Substitutions in a minibinder against a Streptomyces pentapeptide repeat protein

The binder covered a stretch of loops near the amino terminus of a pentapeptide repeat-containing protein from Streptomyces, a surface where hydrophobic side chains lie among asparagines and exposed backbone groups. All structures and effects on binding described here were computational predictions, not experimental measurements.

The target sequence, possibly one domain of the protein, was: MEGANLNHANLNGVSLIETTLRGAQLRDAILRGSTLYQADLTGADLRGADLRNLPGHATRVDVPMLLRARLDRTTKLPAEWAKDPRVRTALEKQGEAETHRHSGLG

The starting minibinder, 70 residues long, was: SFYFRFSIGPNGKEKIPLPQNITDKKNAKDVLKVLKDASLKKYKDKKIKKRIKKQYKEAKKEILDEIDKQ

Modelled complex:
Amino acid sequence: MEGANLNHANLNGVSLIETTLRGAQLRDAILRGSTLYQADLTGADLRGADLRNLPGHATRVDVPMLLRARLDRTTKLPAEWAKDPRVRTALEKQGEAETHRHSGLG
Amino acid sequence: SFYFRFSIGPNGKEKIPLPQNITDKKNAKDVLKVLKDASLKKYKDKKIKKRIKKQYKEAKKEILDEIDKQ
């Protein structure tokens, strides 16, 4: 699925385990309760994406891999991941990821 | 209100949540591939998997034909 166009897709509860999503477009995609464990998110665009948990179904994401994707303040993450300082810094950088070579560690 | 209505899976209860006004063929194809692969992971039975593959093939044709009409 490298370079896939998944913008606005409803992928609630979908298993994306070990899926290559390098450079995938996921703007405004709904990924609540999905499994992205061992997925390759390098360069994926997650602006506006919703990765929050569903009741009884945690969204599974590796933080180091998540930080290789493009995030901003519009990306909705599970509360437990949003507490990570590296994730918080990435979310606070509105548009800066477009002009910088790194996500900005806080 | 305007979603495609396909019966997917051995009991017909799995959905393809694509709106009927979708216009982007690559988006539709890529979403369908992800959904098909996820559905196939749920089952071990070869006959069920073959049925699901056929259901997705038919759904893909109908969705792409609808995009061409728009």

In the binder's first helix, Asn27 and Asp30 hydrogen bonded to the target around Asn5, while Val31, Lys33 and Val34 lay across target Met1 and Leu6. This design was the first baseline. Each mutant was made from the current baseline, and their computed binding was compared.

The first mutant changed lysine 26 to methionine and aspartate 30 to valine, and scored far below the baseline. Binder Lys26 had rested against target Asn5, while Asp30 had contacted target Met1 and Ala4 and hydrogen bonded to the Asn5 backbone. The mutant could not be placed reliably. A valine side chain cannot form that bond, a plausible cause, although neither substitution was tested alone.

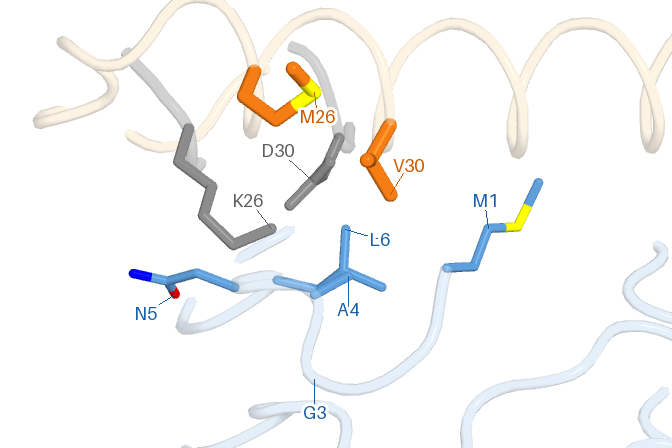
Aspartate 30 to valine and lysine 26 to methionine near target Met1, Ala4 and Asn5, with old side chains gray, new ones orange and target residues blue. Here and below, any dashes link polar atoms that lie close in one sampled model; a bond that most other predictions lack is treated as absent in the text.

Computed binding went down with asparagine 11 to aspartate, proline 17 to tyrosine, serine 39 to alanine and glutamine 55 to arginine. Of these positions only 17, in a loop, steadily touched the target, and tyrosine retained the proline's contact with target Asn10. The binder shifted, however. Its Lys41 gained a hydrogen bond to the backbone of target Glu18, while Asp24 and Lys26 lost their interactions with target Asn5, and Asn27 its bond to the target Asn7 backbone.

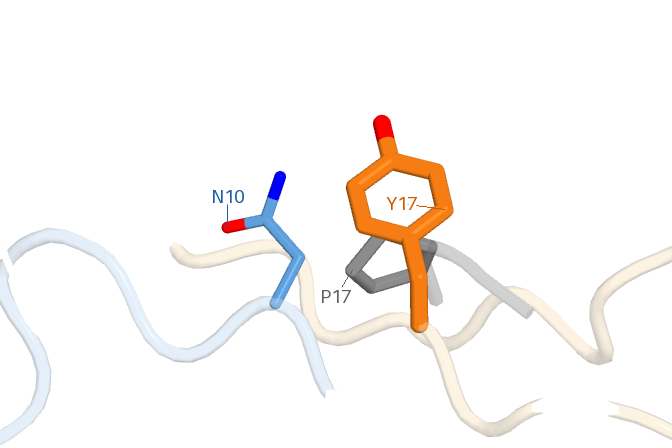
Proline 17 to tyrosine beside target Asn10.

Changing proline 17 to serine, asparagine 27 to leucine, valine 31 to lysine and valine 34 to methionine was predicted to be severely damaging. No dependable complex emerged. Binder Asn27 had hydrogen bonded to the side chain of target Asn5 and the backbone of Asn5 and Asn7, which leucine cannot do. Both valines had touched target Leu6, where a lysine charge would probably be costly to bury.

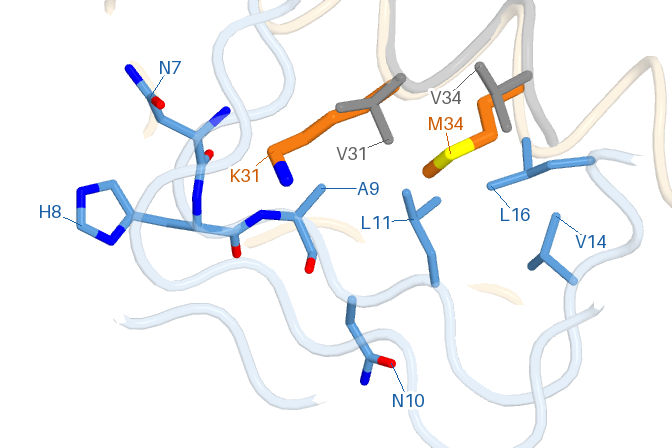
Valine 34 to methionine and valine 31 to lysine, overlaid on the earlier pose near target Ala9, Leu11 and Val14.

The next mutant combined asparagine 21 to serine, aspartate 37 to valine, lysine 50 to glutamate and glutamine 55 to glutamate. It scored above the baseline and replaced it. These positions, spread over a loop and both helices, had no persistent target contact before or after, and binder Asp24 lost its hydrogen bond to target Asn5. The contacts therefore did not explain the gain.

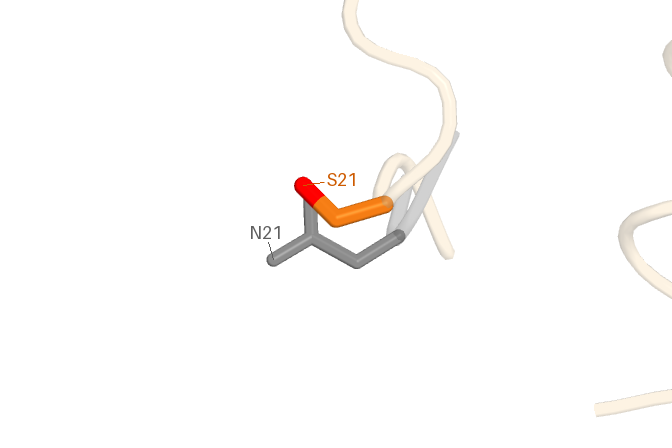
Asparagine 21 to serine, with no target residue near enough to draw.

Leucine 35 to valine with alanine 38 to methionine was strongly disfavored by the calculation. In the first helix, Leu35 had lain against target Leu11 and Ala38 had grazed target Val14 and Ser15. The mutant's position was uncertain. Shortening one side chain while lengthening the other may have spoiled the fit, even though both stayed hydrophobic.

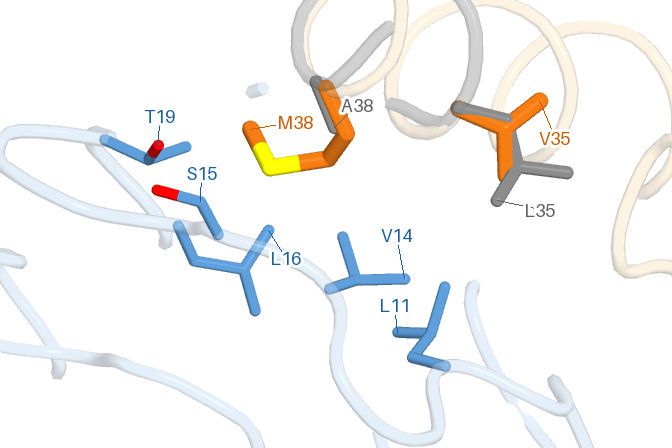
Alanine 38 to methionine and leucine 35 to valine, overlaid on the earlier pose near target Leu11, Val14 and Ser15.

With phenylalanine 2 to isoleucine and lysine 60 to glutamate, the modelled interaction got weaker. Neither site, one in a loop and one in the second helix, consistently touched the target in either design, so the cause was unclear.

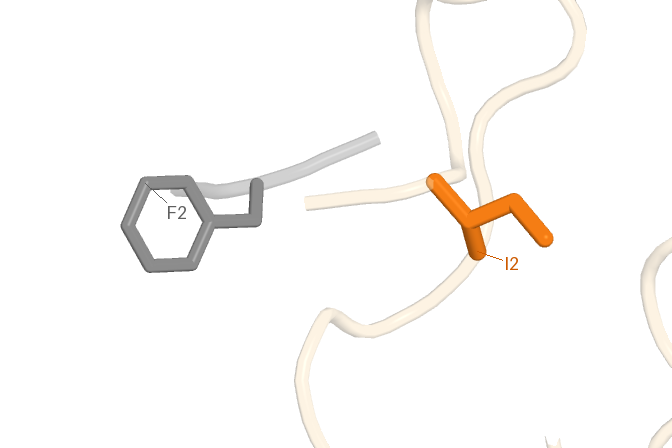
Phenylalanine 2 to isoleucine, with the old binder overlaid on the new pose and no target residue nearby.

Asparagine 11 to aspartate and aspartate 65 to glutamate were together predicted to be advantageous, and both were carried forward. Neither the loop residue nor the second-helix residue formed a lasting target contact before or after. Added negative charge might have suited this lysine-rich binder, but Asp11 had also appeared in a disfavored mutant, as had Glu60, so no simple charge rule followed.

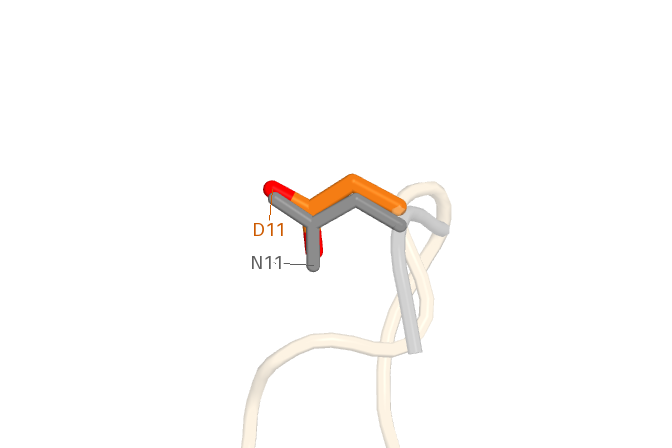
Asparagine 11 to aspartate, with no target residue within drawing range.

Valine 31 to isoleucine, with a reversion of valine 37 to aspartate, left computed binding about the same, and the baseline was retained. Binder Ile31 touched target Leu6 and Ala9 as valine had, suggesting room for an extra carbon in this setting. New contacts from binder Phe2 to target Asn10 and Ile30, and from binder Pro19 to target His8, brought no net benefit.

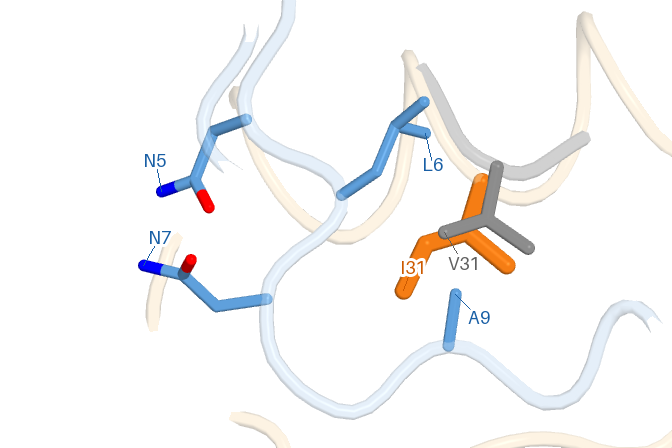
Valine 31 to isoleucine beside target Leu6 and Ala9.

When aspartate 24 was changed to valine and valine 34 to leucine, computed binding went down sharply. Loop residue Asp24 had only brushed target Asn5, whereas Val34 had sat against target Met1 and Leu6. The mutant had no well-defined placement. The longer leucine may have crowded that patch, though loss of the polar aspartate could also have mattered.

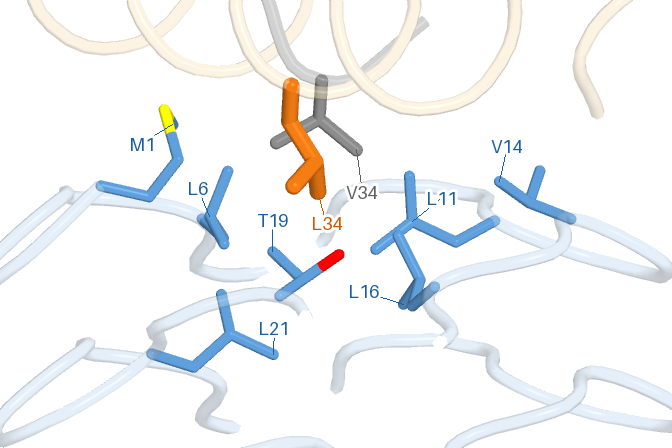
Valine 34 to leucine among target Met1, Leu6, Leu11 and Val14.

A mutant carrying proline 17 to tyrosine and leucine 35 to lysine scored far below the baseline. Binder Pro17 had contacted target Asn10, and Leu35 had lightly touched target Leu11 and Val14. No trustworthy arrangement remained. Lysine probably suited those hydrophobic neighbors poorly, but Tyr17 had now appeared in two disfavored mutants and may have contributed.

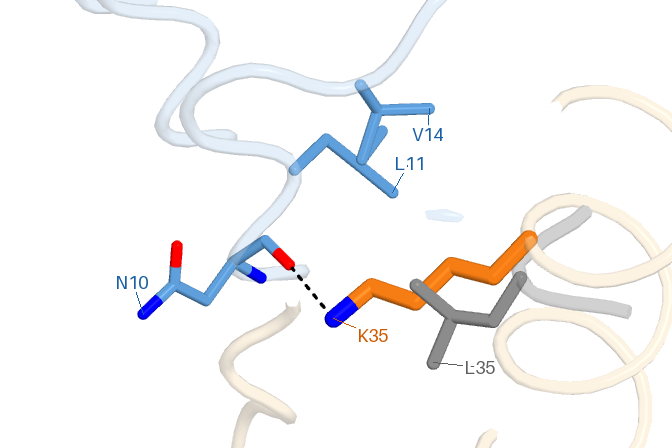
Leucine 35 to lysine near target Asn10, Leu11 and Val14.

Leucine 18 to isoleucine and glutamate 66 to glutamine made the modelled interaction stronger, and this mutant became the baseline. Neither position engaged the target steadily before or after. A beta-branched residue might have restrained the loop beside binder Pro17, but the contacts offered no evidence for this, and the second-helix substitution could equally have been responsible.

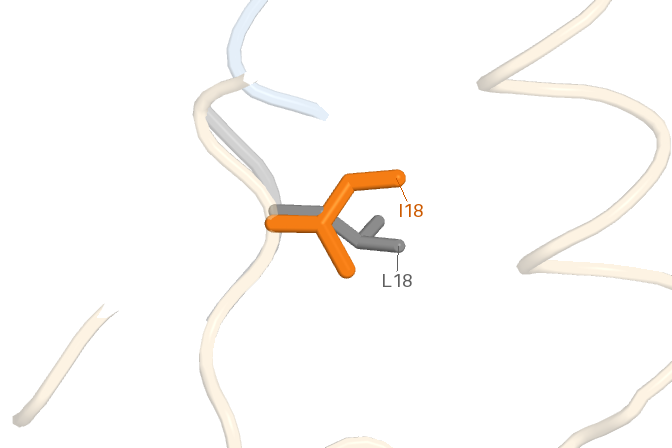
Leucine 18 to isoleucine, with no target residue close enough to show.

The pairing of proline 17 to lysine with aspartate 30 to alanine was heavily disfavored by the calculation. It removed the proline ring that met target Asn10 and the carboxylate that bonded to the target Asn5 backbone, and the binder could no longer be positioned with confidence. As with valine earlier, alanine at position 30 presumably left that backbone without its partner.

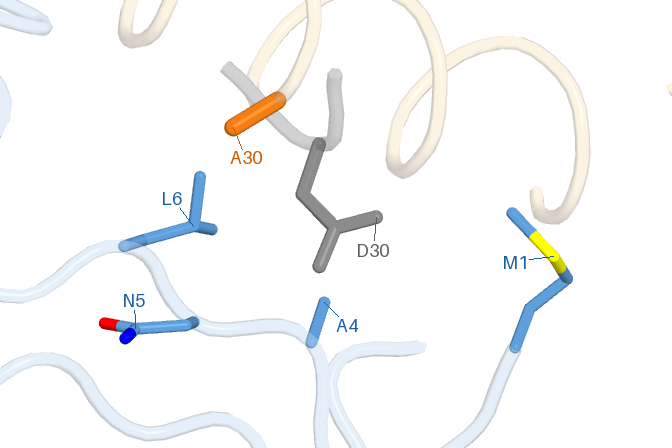
Aspartate 30 to alanine near target Met1, Ala4 and Asn5.

Arginine 5 to isoleucine, isoleucine 22 to glutamine, lysine 26 to glutamate and lysine 29 to arginine together sent computed binding far down. Only Lys26 had made a regular contact, with target Asn5, and the new contacts could not be established. Reversing its charge near binder Asp24 and Asp30 may have introduced repulsion, although the other substitutions could have disturbed the fold.

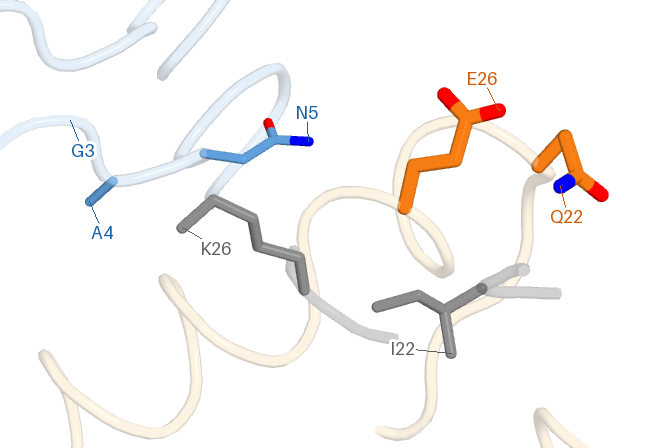
Lysine 26 to glutamate and isoleucine 22 to glutamine, overlaid on the earlier pose near target Gly3, Ala4 and Asn5.

Aspartate 24 to histidine with leucine 35 to arginine scored below the baseline. Arg35 exchanged light contacts with target Asn10, Leu11 and Val14 for a hydrogen bond to the Asn10 backbone. Binder Pro19 also reached target Asn10, and binder Ser21 and Ile22 met target His8, but positions 24 and 26 lost touch with target Asn5. The added contacts apparently did not compensate for those given up.

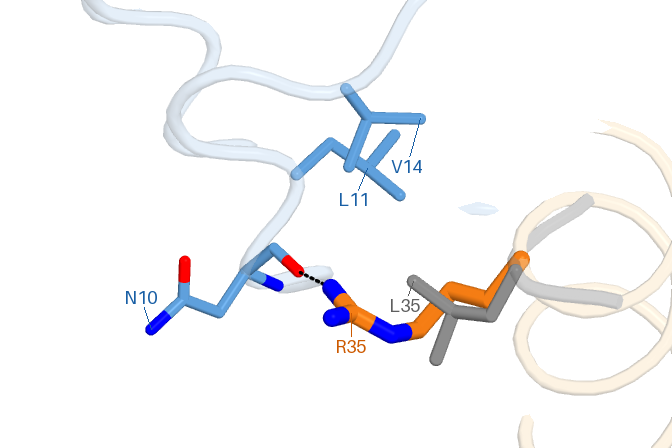
Leucine 35 to arginine beside target Asn10, Leu11 and Val14.

With asparagine 27 to histidine, aspartate 30 to tyrosine, lysine 33 to tyrosine and valine 34 to tryptophan, the modelled interaction got much weaker. The original residues had supplied the hydrogen bonds to target Asn5 and Asn7 and covered target Met1 and Leu6. Their aromatic replacements yielded no credible complex, probably because bulky rings could not reproduce the close fit of the helix.

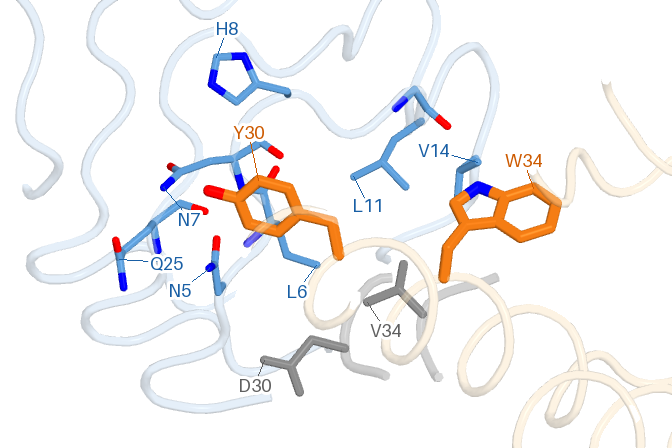
Valine 34 to tryptophan and aspartate 30 to tyrosine, overlaid on the earlier pose near target Asn5, Leu6 and Leu11.

Aspartate 24 to tryptophan with valine 31 to isoleucine was predicted to be highly damaging. Asp24 had lain at the edge of target Asn5 and Val31 against target Leu6 and Ala9, but the mutant's placement was unresolved. Because Ile31 had been tolerated in an earlier background, the large tryptophan just ahead of the first helix was the likelier cause.

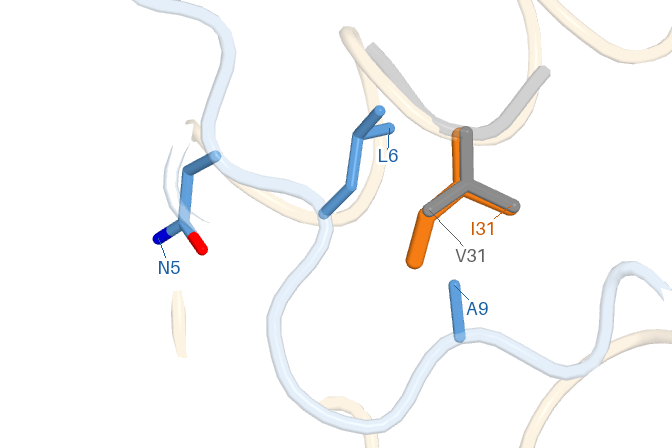
Valine 31 to isoleucine, overlaid on the earlier pose near target Asn5, Leu6 and Ala9.

Reverting aspartate 11 to asparagine, serine 21 to asparagine, glutamate 50 to lysine and glutamate 65 to aspartate gave a mutant that scored far below the baseline. None of these residues held a target contact in either form. Binder Asp24 regained its hydrogen bond to target Asn5 while Pro17 lost contact with target Asn10, suggesting an indirect effect on the loop, though this scarcely explained so large a fall.

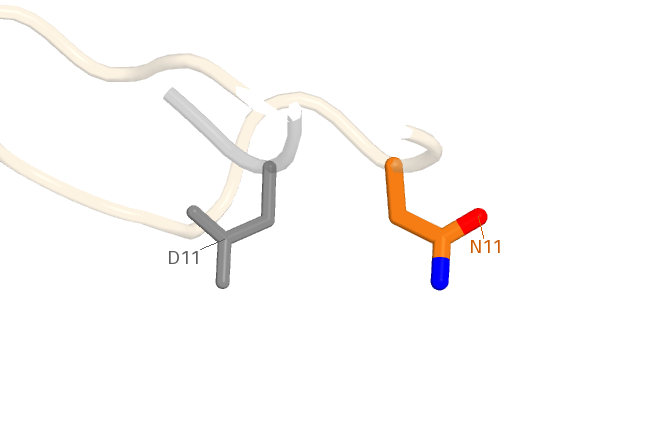
Aspartate 11 to asparagine, with the old binder overlaid on the new pose and no target residue in range.

The best design overall was the baseline established by adding Ile18 and Gln66, and it scored far above the starting design. It also retained Asp11, Ser21, Val37, Glu50, Glu55 and Glu65. Its sequence was: SFYFRFSIGPDGKEKIPIPQSITDKKNAKDVLKVLKVASLKKYKDKKIKERIKKEYKEAKKEILEQIDKQ

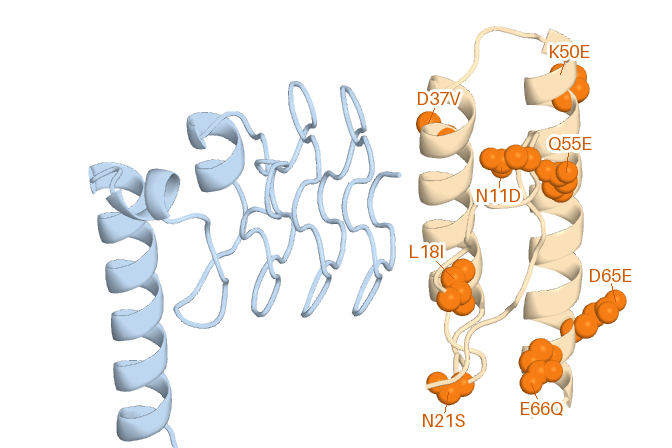
The final complex, with the target pale blue, the binder pale orange and side chains that differ from the start as orange spheres.

The predictions favored a binder that preserved the contact face of its first helix. In the confidently modelled final interface, binder Asn27 and Asp30 provided short polar side chains for hydrogen bonding around target Asn5, with Asn27 also reaching the Asn7 backbone. Compact hydrophobic residues suited position 31, against target Leu6 and Ala9, and position 34, against target Met1 and Leu6. Around them, binder Lys26 lay along target Asn5, Lys33 along target Met1 and Pro17 against target Asn10, while Lys41 hydrogen bonded to the backbone of target Ile17.

The calculation disfavored mutants that removed the polar groups at binder positions 27 and 30, enlarged residues 34 or 38, shortened or charged Leu35, or replaced Pro17, Asp24 or Lys26. Since substitutions always came in groups, each of these preferences remained an inference. Every predicted gain came from leaving the contact residues intact and altering positions with no steady hold on the target.